Designing a minibinder against a DUF424 family protein

The target is a DUF424 family protein, or one domain of it. Its site consists mostly of strands, with adjoining loop and helix residues, and mixes nonpolar and charged side chains.

Target sequence: MKYMMKVHEVVRYGIREVIVALCDPELVGRTLKEGEVEFFVNPRFYEGELVEEEEAKSWLERATIANFVGENSVELGIKAGLVDPENVKRIGKVAHAQTVLMLE

Starting binder, 89 residues: EKLKFYQLSPDYQKLVKKVLNSEGEEDFIPNVFEVLKRLQDSPASKKFAELFKSIEENEGEDEEEVLEILRELLRTFLSYYMRGEPAPQ

Backbone model:
């Protein structure tokens, strides 16, 4: 199973965020719609490297914010204990979740 | 703790939609602060307020890149309010 993963690092005075965007590869570049909600799976945010599950989990352990798009990516977040299934949103049939980690 | 989108005032709903549909408008950051001011005091809303304040106070070469990243994260966070479901814990 391959995942599209992009790691964003935001470093400012007093701030260091490691943001892991994990996306099912086939969804990158699509616009998802449901009612009033539109969600562009923006390649500038989501398109990085194709990785295996173990590498994705390694980066998720270091993330301060994690963002998941797609059934497989969200499932990995759930398996890793980062995503509460009750907080998963769906845009059409596509799962989406975001977790803010390491708040201290 | 949690708010449903339809319980928000019409003016606030318009503001949230404006933030979600922004495409590099110069009013983007001020609108973000106004949205966050009216949200419940959650850890996520506090983190976003700190991040956007940091961008305003600490100019850098990668400011536009960072704003793009934060914009995507904020869209995900606010989607709870647009769907009329409770905000994340």
């Amino acid at each position: 199973m391959k995942y599209m993963m992009k790691v964003h690092e935001v470093v400012r005075y007093g701030i260091r965020e490691v943001i892991v965007a994990l996306c099912d590869p086939e969804l990158v570049g699509r616009t998802l719609k449901e009612g009033e909600v539109e969600f562009f799976v923006n390649p500038r945010f989501y398109e990085g490297e194709l990785v295996e599950e173990e590498e994705a989990k390694s980066w998720l352990e270091r993330a301060t914010i994690a963002n998941f798009v797609g059934e497989n990516s969200v499932e990995l977040g759930i398996k890793a204990g980062l995503v509460d299934p009750e907080n998963v949103k769906r845009i059409g049939k596509v799962a989406h979740a975001q977790t803010v980690l390491m708040l201290e | 703790e949690k708010l449903k989108f339809y319980q928000l005032s019409p003016d606030y709903q318009k503001l949230v939609k404006k933030v979600l549909n922004s495409e590099g408008e110069e009013d983007f950051i001020p609108n973000v602060f106004e949205v966050l001011k009216r949200l419940q005091d959650s850890p996520a809303s506090k983190k976003f307020a700190e991040l956007f304040k940091s961008i305003e106070e600490n100019e850098g070469e990668d400011e536009e890149e960072v704003l793009e990243i934060l914009r995507e994260l904020l869209r995900t966070f606010l989607s709870y309010y647009m769907r009329g479901e409770p905000a994340p814990q």

The binder initially meets this site mainly through helices 3 and 4. All structures and binding effects here come from computation, not experiment.

1. What happens with isoleucine in place of Glu68 and tyrosine in place of Leu73, both in binder helix 4? The mutant is predicted to bind far worse, with no reliable pose. Glu68 originally rests against target Arg44, while Leu73 nestles among target Ile19, Phe45, Ile65 and Gln98. Tyrosine may be too bulky there, though either replacement could be responsible.

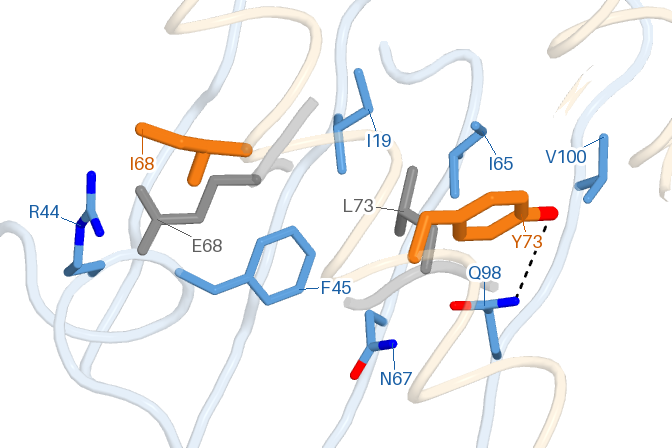
Tyrosine at 73 and isoleucine at 68 near target Ile19, Arg44 and Phe45, with old side chains gray, new ones orange and target residues blue. In every panel, a dashed line is a polar contact in that particular model; only those that persist from model to model count as bonds in the text.

2. What about methionine in place of Lys47 and isoleucine in place of Leu73? The predicted effect is strongly negative, and the binder's placement is uncertain. Methionine cannot form the salt bridge that Lys47, in helix 3, makes with target Glu17, and isoleucine branches closer to the backbone than leucine.

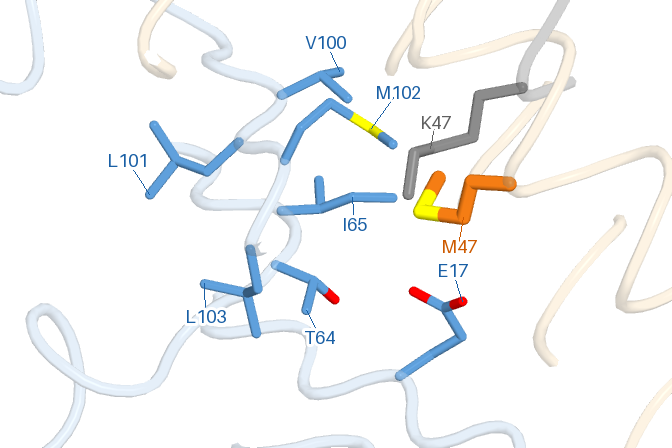
Methionine at 47 near target Glu17, Ile65 and Val100.

3. How does the binder fare with glutamate in place of Lys17 and glutamine in place of Leu51? It is predicted to bind much worse, without a dependable pose. Glutamate in helix 1 may repel target Glu36, the lysine's salt-bridge partner. Glutamine puts a polar group where Leu51, in helix 3, lies against target Ile15 and Glu17.

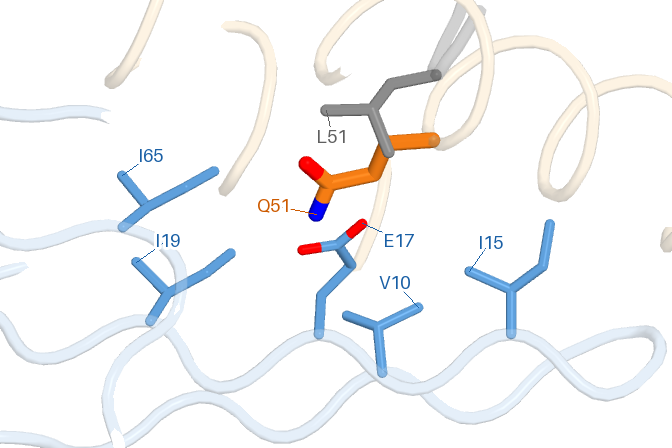
Glutamine at 51 near target Ile15 and Glu17.

4. What follows from aspartate in place of Lys47, tryptophan in place of Leu73 and glutamine in place of Tyr80? Predicted binding is far worse, and no clear arrangement emerges. Aspartate could repel target Glu17, tryptophan could crowd the leucine's niche, and glutamine removes a ring beside target Lys89.

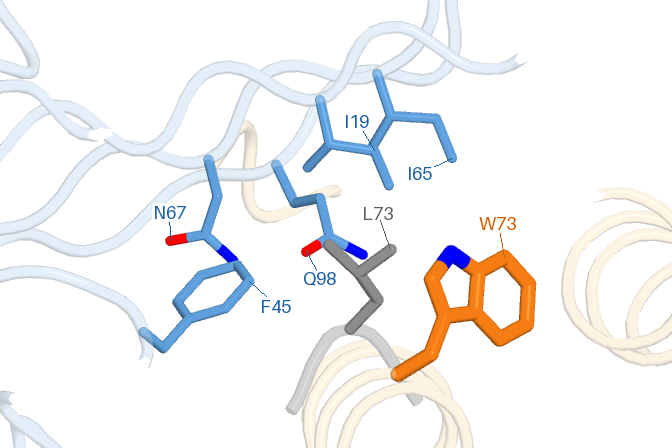
Tryptophan at 73, overlaid on the earlier pose, near target Ile19, Phe45 and Ile65.

5. What comes of phenylalanine in place of Leu73 and serine in place of Glu85? The predicted effect is strongly negative, leaving the pose unresolved. Glu85, in a loop, only grazes target Lys89, so suspicion falls on phenylalanine. Being nonpolar is probably not enough at 73.

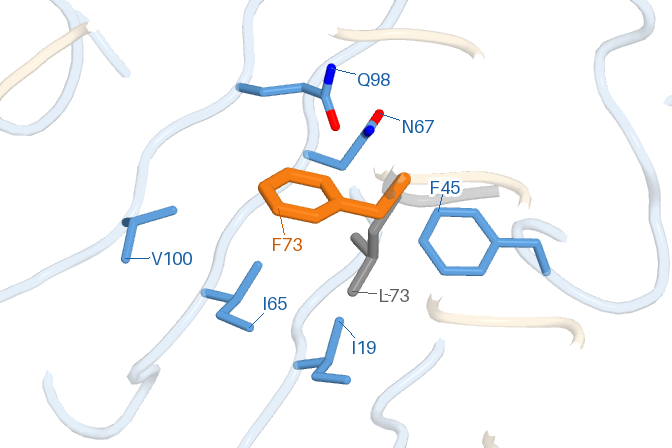
Phenylalanine at 73 near target Ile19, Phe45 and Ile65.

6. And glutamate in place of Lys47, with asparagine in place of Arg83? This mutant is predicted to bind far worse and cannot be placed reliably. It gives up the charges that pair with target Glu17 and Glu34, and Glu47 may also repel the former.

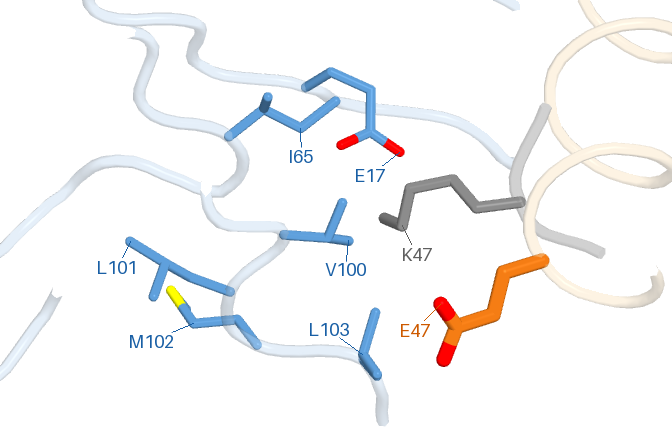
Glutamate at 47, overlaid on the earlier pose, near target Glu17 and Val100.

7. What do serine in place of Glu50 and leucine in place of Arg83 do? The mutant is predicted to bind better and succeeds the starting binder as the running best. Position 50 loses only a faint touch on target Ile15. In helix 4, position 83 trades its salt bridge with target Glu34 for packing against Glu34 and Val37, and binder Met82 gains contact with target Glu36 and Val37. Burying nonpolar surface may outweigh the lost charge pair.

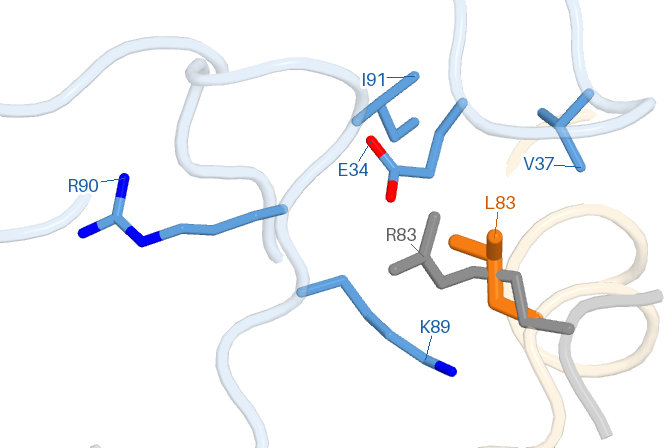
Leucine at 83 near target Glu34 and Val37.

8. What if lysine stands in place of both Leu73 and Leu83? The predicted effect is strongly negative, with no trustworthy pose. Both leucines cover nonpolar target side chains, where burying a charge is costly. Since 83 previously accommodated arginine, Lys73 seems the likelier problem.

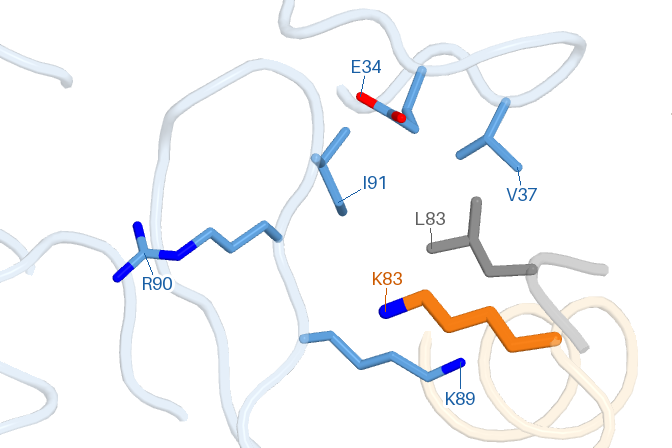
Lysine at 83, overlaid on the earlier pose, near target Glu34, Val37 and Lys89.

9. How about glutamine in place of both Phe77 and Tyr80? Predicted binding is about the same, so neither is kept. Gln77 turns a marginal contact with target Gln98 into a hydrogen bond. Gln80 bonds to target His96 but lacks the tyrosine's bonds to the backbone of Ala97 and Gln98, and binder Lys17 loses its salt bridge. Gains and losses plausibly cancel.

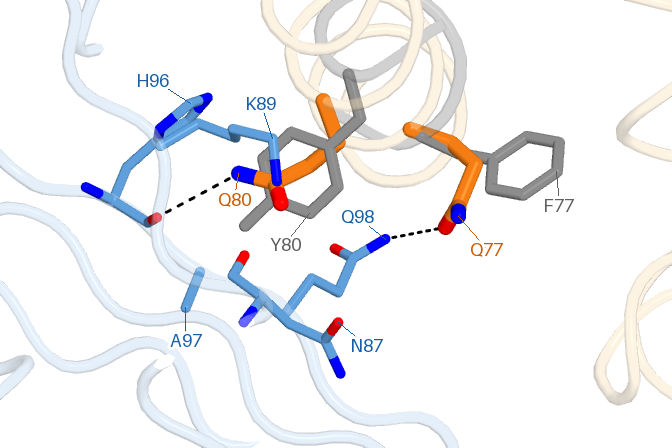
Glutamines at 77 and 80 near target Lys89, His96 and Gln98.

10. What results from leucine in place of Asn58, tyrosine in place of Arg75 and glutamine in place of Leu83? The mutant is predicted to bind much worse, and its position is uncertain. Beforehand, loop residue Asn58 touches target Tyr13, while Arg75 skims target Glu38, Phe39 and Phe40. Glutamine may suit target Val37 less than leucine does, but the effects cannot be separated.

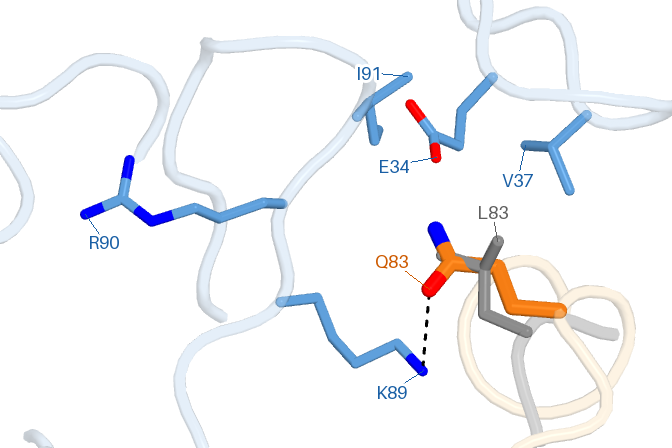
Glutamine at 83 near target Glu34 and Val37.

11. What happens with phenylalanine in place of Glu68 and leucine in place of Tyr80? The predicted effect is strongly positive, and both enter the running best. Position 68 exchanges a hydrogen bond to target Asn42 for packing against Asn42, Arg44 and Phe45; aromatic rings generally pair well with arginine and other rings. Binder Glu64 and Glu65 gain salt bridges to that arginine. Leu80 stays against target Lys89 and Ala97 without the tyrosine's hydrogen bonds. The cluster around Arg44 may explain the gain, though neither replacement is tested alone.

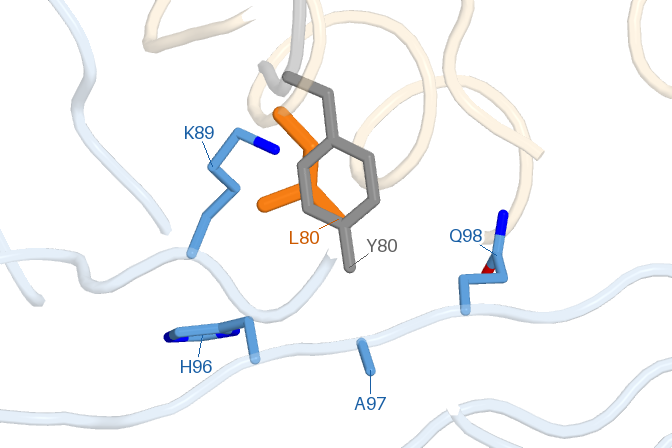
Leucine at 80 near target Lys89 and Ala97.

12. What about glutamate in place of Phe68 and asparagine in place of Leu73? Predicted binding is far worse, with no settled pose. The ring against target Arg44 and Phe45 disappears. Earlier designs hold a pose with Glu68, which suggests that polar Asn73 adds harm beside target Ile19 and Ile65.

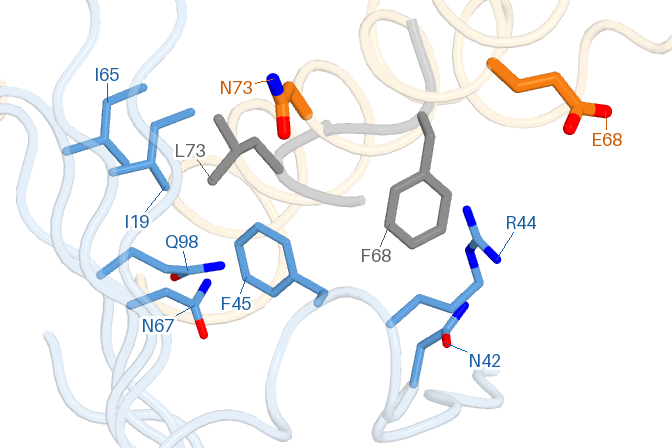
Asparagine at 73 and glutamate at 68 near target Ile19, Arg44 and Phe45.

13. How does isoleucine in place of both Leu51 and Leu73 fare? The mutant is predicted to bind far worse. Ile51 still touches target Glu17 but loses Ile15. Ile73 retains the leucine's packing partners and its backbone hydrogen bond to target Gln98. These modest changes hardly explain so large a drop; isoleucine's weaker preference for helices may contribute.

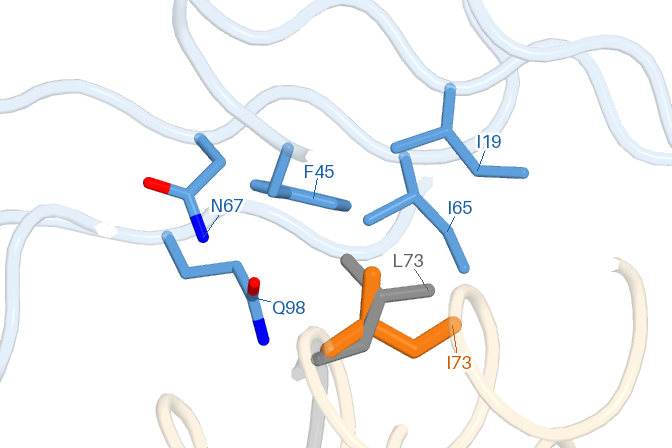
Isoleucine at 73 near target Ile19, Phe45 and Gln98.

14. What do aspartate in place of Glu65 and alanine in place of Phe68 do? Their predicted effect is strongly negative. Both shorter side chains scarcely reach target Arg44. The ring's packing vanishes, as do the salt bridges from binder positions 64 and 65, suggesting that reach matters along with charge.

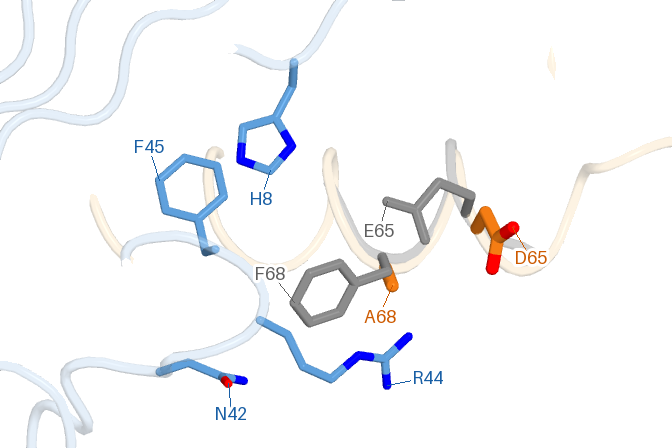
Alanine at 68 and aspartate at 65 near target Asn42, Arg44 and Phe45.

15. What follows from histidine in place of Ser50, glutamine in place of Asp62 and tyrosine in place of Met82? The mutant is predicted to bind worse. Neutral Gln62, in a loop, loses the salt bridge to target Arg12, and Tyr82 loses the methionine's contact with target Val37. Either loss could matter, while His50 makes no lasting contact.

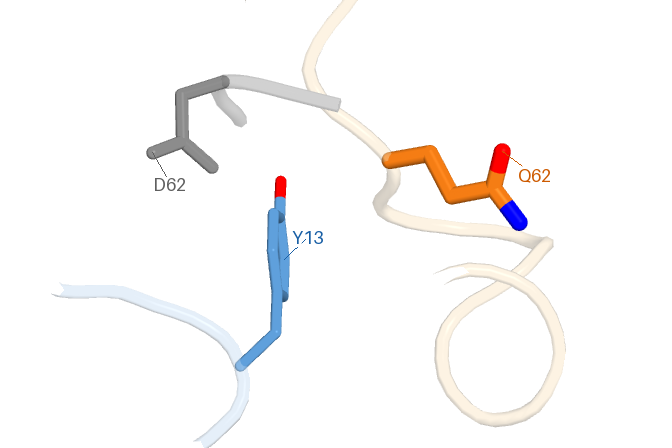
Glutamine at 62 near target Tyr13, with the old binder overlaid on the new pose.

16. What comes of glutamine in place of Lys2, serine in place of Thr76 and tyrosine in place of Phe77? The predicted effect is positive, and all three join the running best. Ser76 keeps the threonine's hydrogen bond to target Asn67 and adds one to His96. Before and after, position 2 has no stable target contact and 77 only brushes target Gln98. The new bond is thus a plausible cause, though it is not isolated.

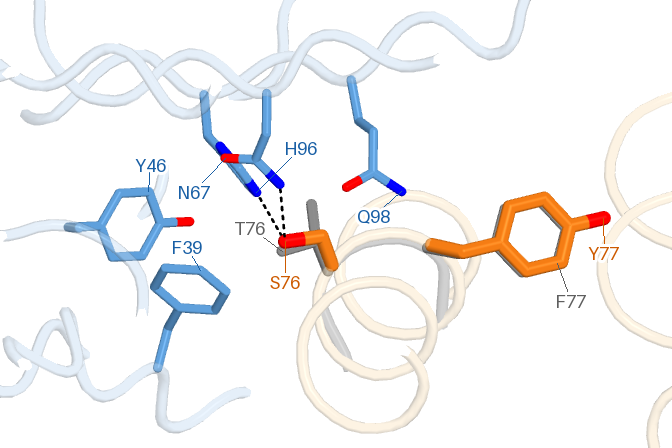
Serine at 76 and tyrosine at 77 near target Asn67, His96 and Gln98.

17. And glutamine in place of Gly84, with methionine in place of Pro86? The predicted effect is roughly neutral, and the running best stands. Both lie in a binder loop where, with either residue, 84 just grazes target Lys89 and 86 makes no persistent contact.

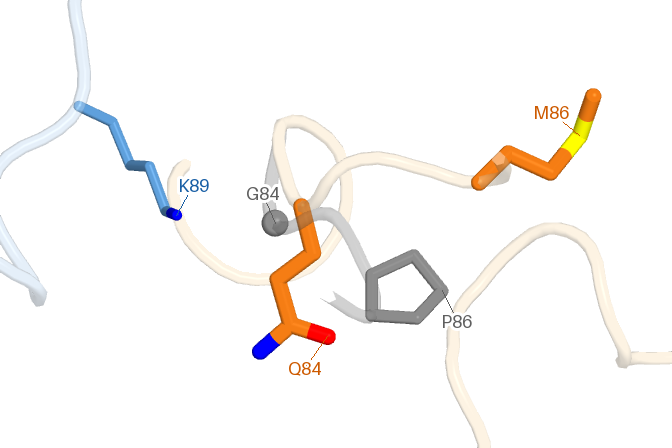
Glutamine at 84 and methionine at 86, with target Lys89.

18. What happens with methionine in place of Leu51 and glutamine in place of Gly84? The mutant is predicted to bind worse. Gln84 still only skims target Lys89 and was part of the preceding neutral mutant, which points to Met51. Like leucine, it touches target Ile15 and Glu17, so the contacts offer no explanation; its flexibility may carry a cost.

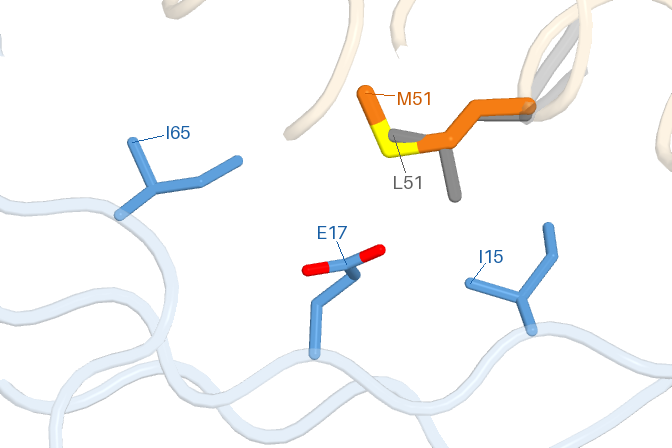
Methionine at 51 near target Ile15 and Glu17.

The best design overall is mutant 16, predicted to bind far better than the starting binder, with a confidently modelled interface. It carries Gln2, Ser50, Phe68, Ser76, Tyr77, Leu80 and Leu83.

Final sequence: EQLKFYQLSPDYQKLVKKVLNSEGEEDFIPNVFEVLKRLQDSPASKKFASLFKSIEENEGEDEEEVLFILRELLRSYLSLYMLGEPAPQ

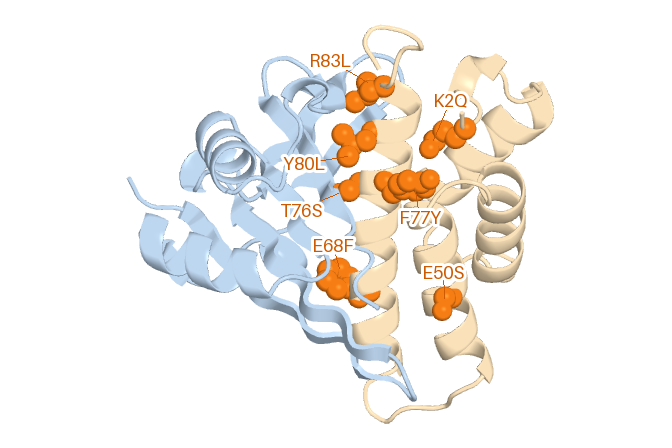
The final complex, target pale blue and binder pale orange, with side chains that differ from the start as orange spheres.

For this target, the predictions favor an interface centered on binder helix 4: leucine at 73 against target Ile19, Phe45 and Ile65; an aromatic ring at 68 and glutamates at 64 and 65 around target Arg44; and a small hydroxyl side chain at 76 for target Asn67 and His96. They also favor aliphatic side chains at 80, 82 and 83, against the target's Lys89 and Val37 region. Outside that helix, they favor keeping Lys47 opposite target Glu17, Leu51 against target Ile15 and Asp62 opposite target Arg12.

The predictions argue against aromatic, polar or beta-branched residues at 73, acids at 47, replacing Leu51, and shortening 65 and 68. Because every mutant combines replacements, each preference at a single position remains an inference.